Interviewer: The starting design is an antibody Fv against neurotoxin LmNaTx34.2 from Lychas mucronatus.

The target is: DGYLMVRAGREKGCKIWCVINNEYCDKDCKLKGGNYGYCYFWKLACYCEGLPTSSPDIWTYEKNTCST

The antibody is: VH: QVQLVESGGGVVRPGRSLRLSCAASGFTVRSNSMNWVRQAPGKGLEWVAYIRKGSPFTYYRDSVKGRFTISRDDSKNTLYLQMNSLRTEDTAVYYCARIYYEEINEYNDIIYMDVWGLGTTVTVSS VL: DIVMTQSPLSLSVTPGEPASISCRSSQSLKRPRHPNLLDWYLQKPGHSPQLLIYLGSNRFSGVPDRFSGSGSGTEYTLKISRVEAEDVGVYYCMQLLQLPLTFGQGTKLEIK

The two are predicted to dock like this:
Amino acid sequence: DGYLMVRAGREKGCKIWCVINNEYCDKDCKLKGGNYGYCYFWKLACYCEGLPTSSPDIWTYEKNTCST
Amino acid sequence: QVQLVESGGGVVRPGRSLRLSCAASGFTVRSNSMNWVRQAPGKGLEWVAYIRKGSPFTYYRDSVKGRFTISRDDSKNTLYLQMNSLRTEDTAVYYCARIYYEEINEYNDIIYMDVWGLGTTVTVSS
Amino acid sequence: DIVMTQSPLSLSVTPGEPASISCRSSQSLKRPRHPNLLDWYLQKPGHSPQLLIYLGSNRFSGVPDRFSGSGSGTEYTLKISRVEAEDVGVYYCMQLLQLPLTFGQGTKLEIK
Repeated sequence: DGYLMVRAGREKGCKIWCVINNEYCDKDCKLKGGNYGYCYFWKLACYCEGLPTSSPDIWTYEKNTCST
Repeated sequence: QVQLVESGGGVVRPGRSLRLSCAASGFTVRSNSMNWVRQAPGKGLEWVAYIRKGSPFTYYRDSVKGRFTISRDDSKNTLYLQMNSLRTEDTAVYYCARIYYEEINEYNDIIYMDVWGLGTTVTVSS
Repeated sequence: DIVMTQSPLSLSVTPGEPASISCRSSQSLKRPRHPNLLDWYLQKPGHSPQLLIYLGSNRFSGVPDRFSGSGSGTEYTLKISRVEAEDVGVYYCMQLLQLPLTFGQGTKLEIK
């Protein structure tokens, strides 16, 4: 479980951004093999359940390459 | 001792503008997410606007979008609500409130709205 | 928007007796790995709101232990084990799951 990470492009290494769009986060989570996704407003990021922390799609402090 | 004190309320006609101020002491507005919450006479609490700590990000309830602007001045440790095109339904006591935020780990946070101001009254009437 | 529905909207309690206030949300405020994103507030007559319970069940600093919060998902309860005169006011639940932040209608507590 964890926040979904952008895998390519200018935002690579950042969390996938959202404000209130739960459906967007859920769709992206399930496409990546997760069970359920939602938007966590307080981090402005999509959260995904059903993926291991080791997944390349899950953001962690150690994996962070976001340039803010 | 932490405190929030609002000012700038008053009686105005519809269509006019007011700017509310919220002076903070005991903490910095820059380091905290802040809100405005209002309460119409005899009614319940209604969230109005949010500004994120350390960021220009803001968000508004639909009924005030385009008319109200939340902002802060770090040098004065003060939060503002600029209210344009006021309507009678904007009549309320306006509170500013701090959201306490503490990151626990990559996943979880502690969040609550712990410090509230004293309120300032806005009356919009013809 | 998430609608918060409180019941009862008003109650009168004999001092020393318990009180219970319910709050229902139009969608779950609980995520499996996250806390319940719900606060309880008290607004005493003539005062601004004050935080009582955060994240569903945690008592805020300085709040007497006669106040407790419970519940999960869409159903939440605030209990006062022995009501005192100082507990008079209007109680609000508020969800913090998503914007706009929304409050229940309020529950006015009075002393018989």

How does it sit?

Designer: Its heavy chain (HC) and light chain (LC) surround the toxin's F41 and W42, with acidic HC residues beside K43 and an LC loop across Y38, Y40 and Y47. Residues without a chain label are the toxin's, and numbering is sequential along each chain. All structures and binding effects here are computed predictions, not laboratory measurements.

Interviewer: What does HC I111M do?

Designer: The isoleucine rests against W42. With methionine, predicted binding is unchanged. It meets the same ring, so either hydrophobic side chain seems adequate. The start remains the current lead, which only an improvement replaces.

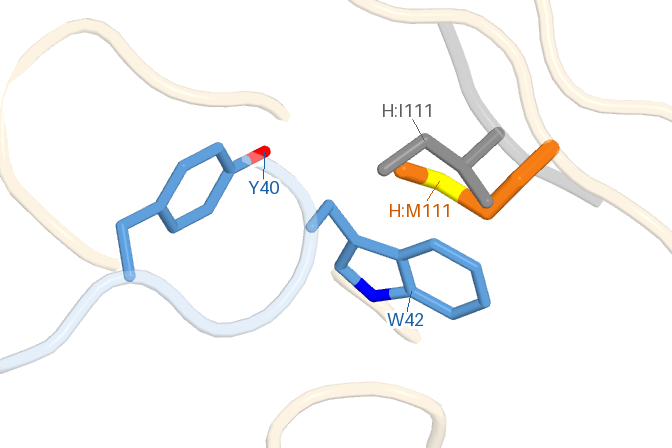
HC I111M beside target Y40 and W42, with the old side chain gray, the new orange and target residues blue. The close-ups each come from a single predicted structure, whose polar contacts are dashed; the text counts only contacts that most of the models share.

Interviewer: And HC S33H + LC L99I + LC L101F?

Designer: Only LC L99 has a steady contact beforehand, with F41. Predicted binding is stronger, making this the current lead. LC I99 keeps that contact, HC H33 reaches W42, and LC F101 meets both rings. Enclosing the aromatic pair probably helps, though no single change can take the credit.

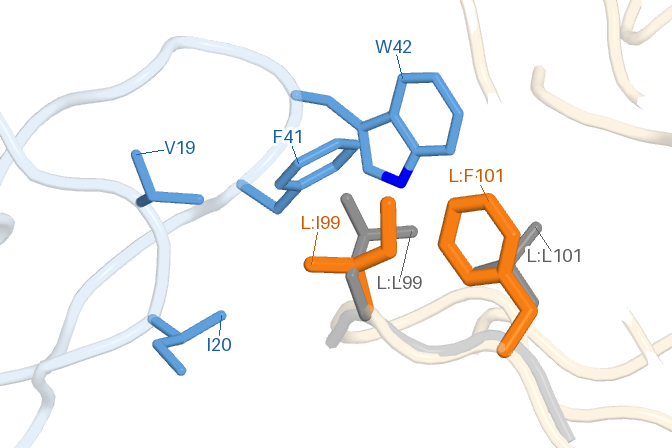
LC L99I+L101F with target V19, I20, F41 and W42.

Interviewer: What about HC R52Y?

Designer: The arginine hydrogen-bonds to the W42 backbone and touches L44. Computed binding goes down. Tyrosine lies against F41 and L44 without that bond; its rigid ring may fit less well than flexible arginine.

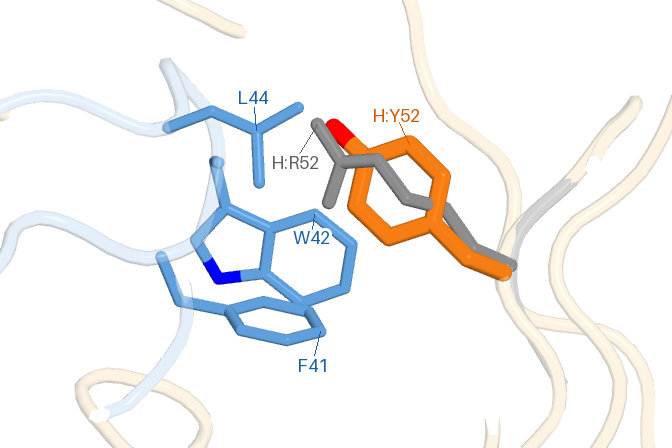
HC R52Y near target F41, W42 and L44, with the old binder overlaid on the new pose.

Interviewer: How does HC Y50F + LC R31L + LC Q98L fare?

Designer: HC Y50 touches F41 and W42, LC R31 touches Y38, and LC Q98 hydrogen-bonds to N22. The modelled interface deteriorates. HC F50 keeps both rings, LC L31 moves to Y40 and Y47, and LC L98 meets Y38. HC F57 leaves V19 and F41, so removing these polar groups may disturb the surrounding fit.

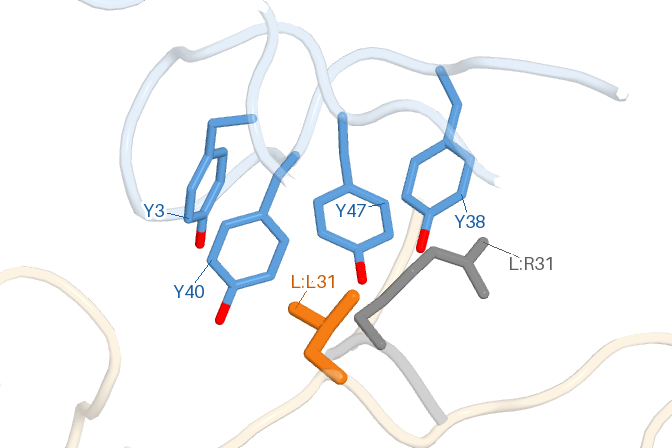
LC R31L near target Y38, Y40 and Y47, with the old binder overlaid on the new pose.

Interviewer: What happens with HC E106P?

Designer: The glutamate contacts Y61 and hydrogen-bonds there and to Y3. Predicted binding is unchanged. Proline's backbone bonds to Y47 instead, suggesting this loop can exchange partners.

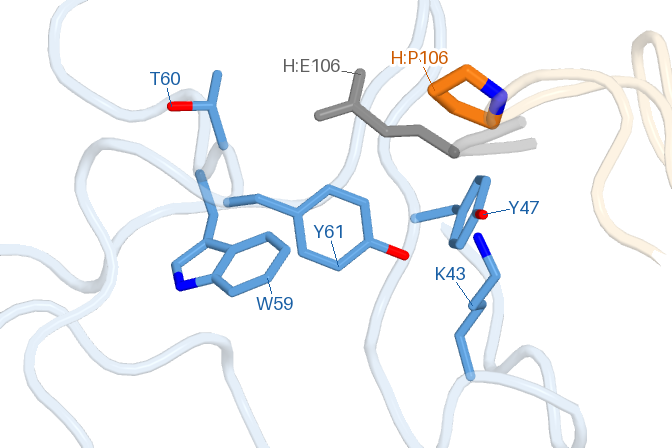
HC E106P with target Y47 and Y61.

Interviewer: And LC R31P+P32S+R33K?

Designer: That stretch covers Y38, Y47 and E49. Computed binding stays level. LC P31 touches Y40 and Y47, LC S32 hydrogen-bonds to G2 and E49, and LC K33 forms a salt bridge with D1. Losses at HC R52 and HC F57 may cancel these gains.

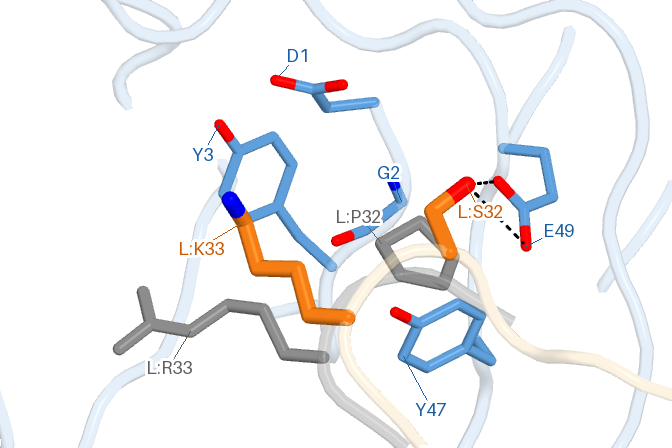
LC P32S+R33K near target D1, G2 and E49, with the old binder overlaid on the new pose.

Interviewer: What does HC E103V do?

Designer: The glutamate forms a salt bridge with K43 and a hydrogen bond with Y61. Predicted binding is weaker. Valine only grazes K43 and can make neither interaction, which probably explains the loss.

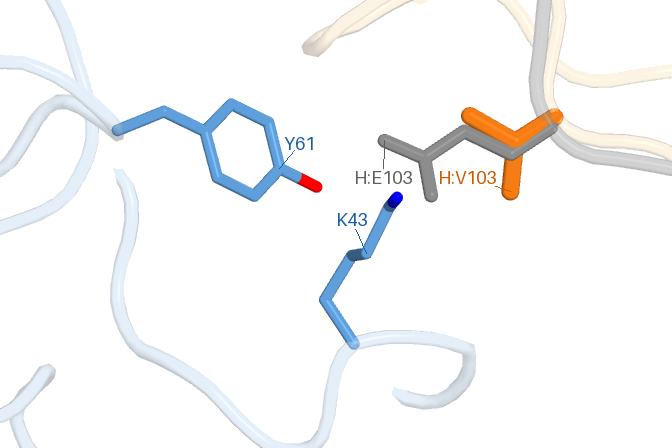
HC E103V with target K43 and Y61.

Interviewer: How about HC H33Y + LC L37I + LC F101I?

Designer: HC H33 touches W42, LC L37 skims Y40 and W42, and LC F101 lies against F41 and W42. This trial is inferior by the score. HC Y33 adds a bond to the W42 backbone and LC I37 meets Y40, but LC I101 scarcely reaches W42. The lost aromatic packing may outweigh the additions.

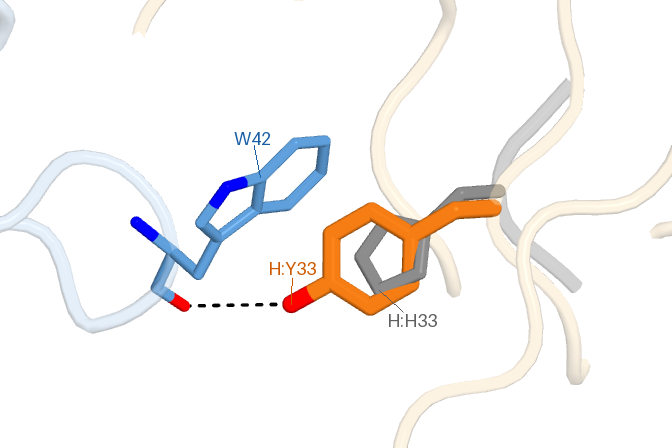
HC H33Y with target W42.

Interviewer: And LC Q98S?

Designer: The glutamine hydrogen-bonds to N22. Predicted binding is unchanged. Serine merely brushes I20, so that bond looks dispensable.

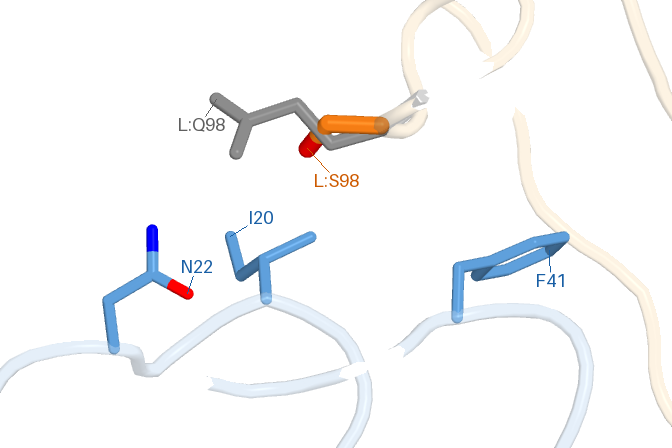
LC Q98S with target I20, N22 and F41.

Interviewer: What comes of HC H33D + LC P32S?

Designer: The histidine sits against W42, the proline against Y38 and E49. Computed binding holds steady. HC D33 hardly reaches W42 and HC E103 loses its salt bridge, while LC S32 hydrogen-bonds to G2 and E49, perhaps compensating.

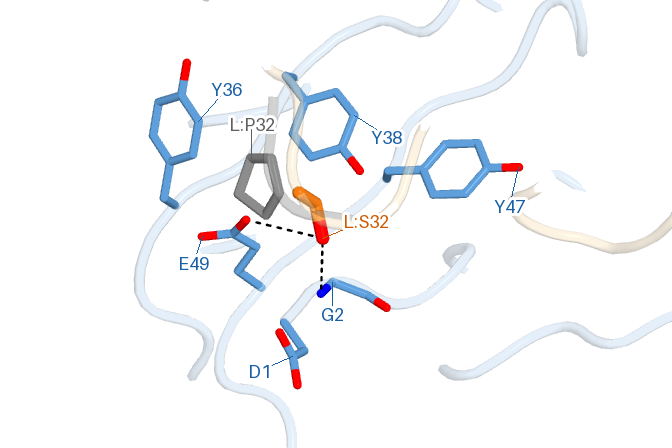
LC P32S with target G2, Y38 and E49.

Interviewer: What about LC L97V?

Designer: The leucine has only glancing contact with F41 and W42. Predicted binding is improved, and this becomes the current lead. Valine just brushes F41, so the contacts do not explain the gain.

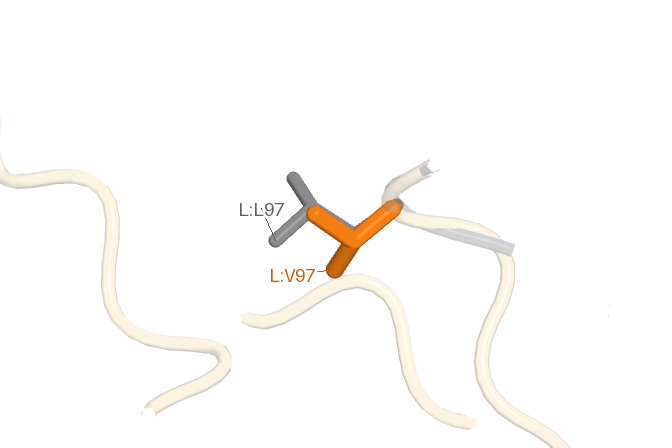
LC L97V, with no target residue close enough to draw.

Interviewer: And HC I99W + HC Y107W + LC F101V?

Designer: HC I99 touches W42, HC Y107 covers G2, Y3 and Y47, and LC F101 meets F41 and W42. Predicted binding is reduced. The tryptophans keep most of those contacts, but LC V101 nearly loses touch and HC H33 leaves W42. Crowding one side of W42 while opening another may be responsible.

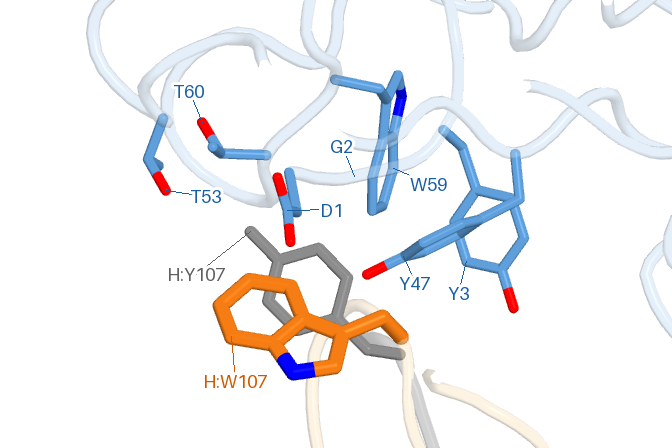
HC Y107W with target G2, Y3 and Y47.

Interviewer: What does LC R31L do alone?

Designer: The arginine leans on Y38. Predicted binding is unchanged. Leucine covers Y38 and Y40, so the charge seems unnecessary. The earlier loss involving this change probably came from its companions or the combination.

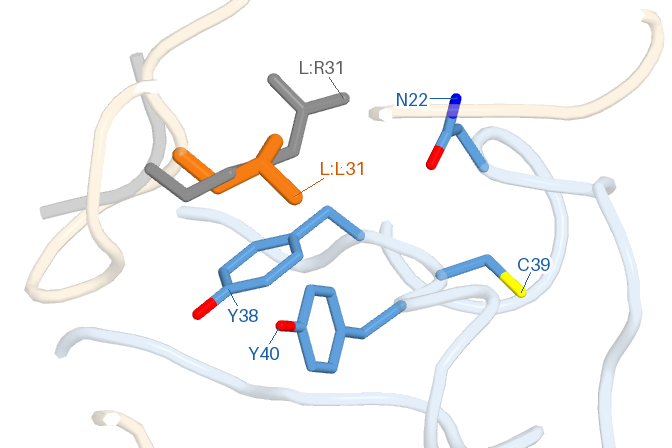
LC R31L with target Y38 and Y40.

Interviewer: How does HC Y101H + HC I111V + LC R31H fare?

Designer: Both HC residues touch W42, and LC R31 touches Y38. Computed binding is about the same. All three replacements keep those partners, and LC H31 adds Y36. Modest trimming seems tolerable while the packing survives.

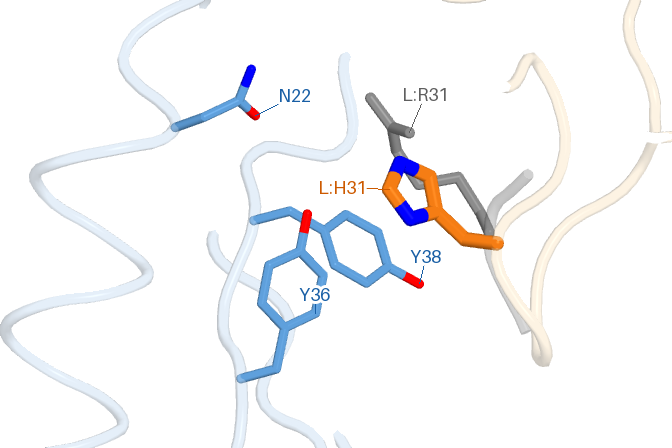
LC R31H with target N22, Y36 and Y38.

Interviewer: And LC H34R+L96M?

Designer: LC H34 nestles among Y3, Y38, Y40 and Y47, hydrogen-bonding to the first two. LC L96 touches W42 and bonds to it through its own backbone. Predicted binding is unchanged. Arginine keeps both tyrosine bonds and adds Y40, while methionine preserves the W42 contacts, so each appears to fill the same role.

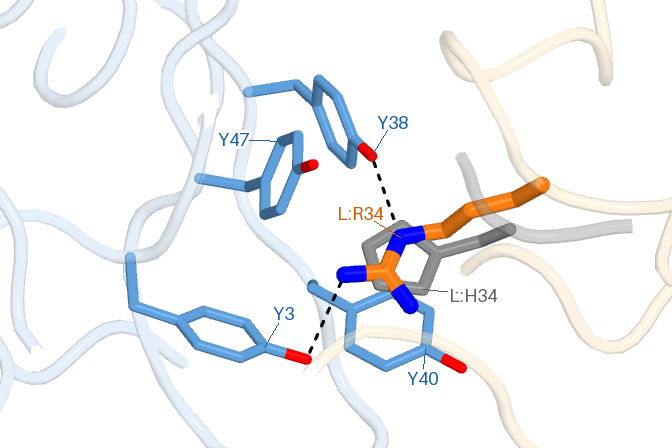
LC H34R with target Y3, Y38, Y40 and Y47.

Interviewer: What about HC I111G + LC H34F + LC F101M?

Designer: The old residues contact W42, the tyrosine cluster, and F41 with W42, respectively. Predicted binding is far weaker. The pose shifts, HC G111 and LC F34 have no stable contact, and LC M101 only skims W42. Glycine has no side chain to pack and phenylalanine's ring cannot replace histidine's hydrogen bonds, so both patches probably suffer together.

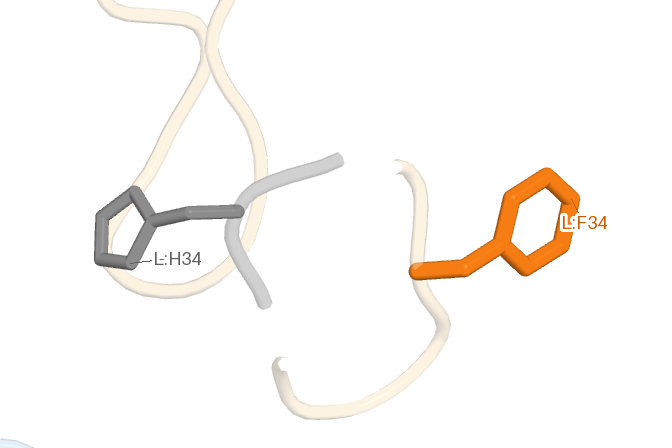
LC H34F, with the old binder overlaid on the new pose and no target residue close enough to draw.

Interviewer: What happens with HC E106V+Y107K?

Designer: The glutamate contacts Y61, and the tyrosine covers G2, Y3 and Y47. The modelled interface improves slightly, making this the current lead. HC V106 settles against Y47, while HC K107 has no lasting contact. Valine's hydrophobic packing may help, as may new contacts of LC P32 with Y36 and LC R33 with E49, but neither change is tested alone.

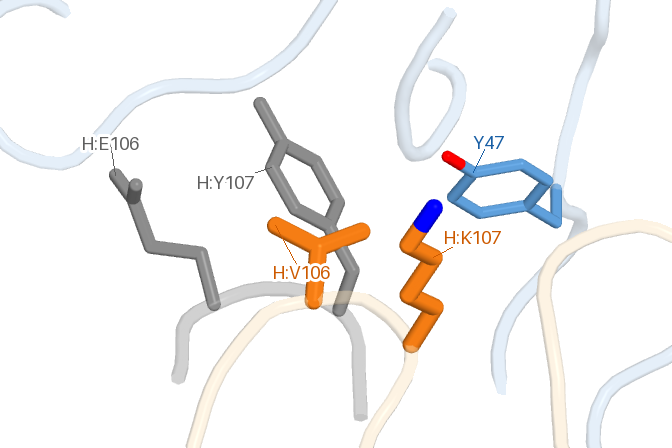
HC E106V+Y107K near target Y47, with the old binder overlaid on the new pose.

Interviewer: And HC R52Y on this background?

Designer: The arginine still bonds to the W42 backbone and touches L44. Computed binding goes down again. This time tyrosine keeps both interactions, so losing the bond cannot explain both results. Arginine's shape or charge may be what matters.

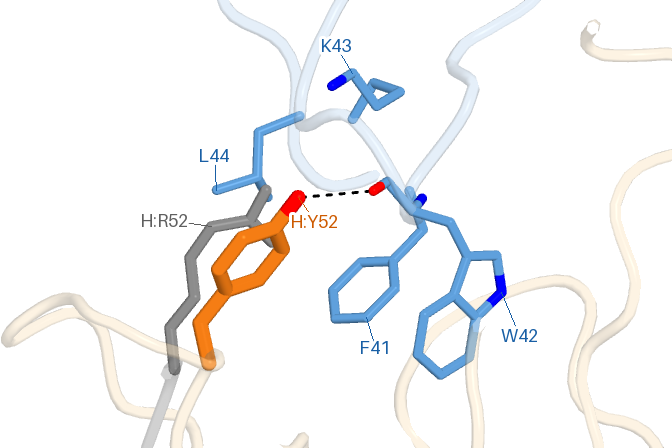
HC R52Y with target F41, W42, K43 and L44.

Interviewer: Which design comes out best?

Designer: The one carrying HC S33H+E106V+Y107K and LC L97V+L99I+L101F. Its predicted binding is far stronger than the start's, and its interface is modelled with confidence.

Its sequence is: VH: QVQLVESGGGVVRPGRSLRLSCAASGFTVRSNHMNWVRQAPGKGLEWVAYIRKGSPFTYYRDSVKGRFTISRDDSKNTLYLQMNSLRTEDTAVYYCARIYYEEINVKNDIIYMDVWGLGTTVTVSS VL: DIVMTQSPLSLSVTPGEPASISCRSSQSLKRPRHPNLLDWYLQKPGHSPQLLIYLGSNRFSGVPDRFSGSGSGTEYTLKISRVEAEDVGVYYCMQLVQIPFTFGQGTKLEIK

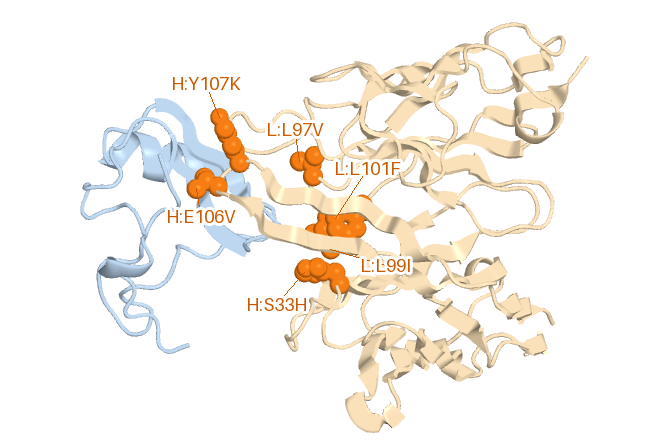
The whole final complex, with the target pale blue, the binder pale orange and side chains that differ from the start as orange spheres.

Interviewer: What does this target want from a binder?

Designer: The predictions favor a close hydrophobic and aromatic enclosure of F41 and W42: rings at HC 33, 50 and 57 and LC 101, with medium-sized nonpolar side chains at HC 99 and 111 and LC 96 and 99. Around it, they favor arginine at HC 52, glutamate at HC 103 facing K43, valine at LC 97, and a hydrogen-bonding histidine or arginine at LC 34 among the tyrosines. Pairing valine at HC 106 with lysine at HC 107 adds a little.

They argue against tyrosine at HC 52 and valine at HC 103. Every trial replacing LC F101 also reduces predicted binding, though always alongside other changes, and the largest loss comes with stripping the W42 pocket and the tyrosine contacts together. Extra polar contacts near D1, G2 and E49 do not reliably improve predicted binding.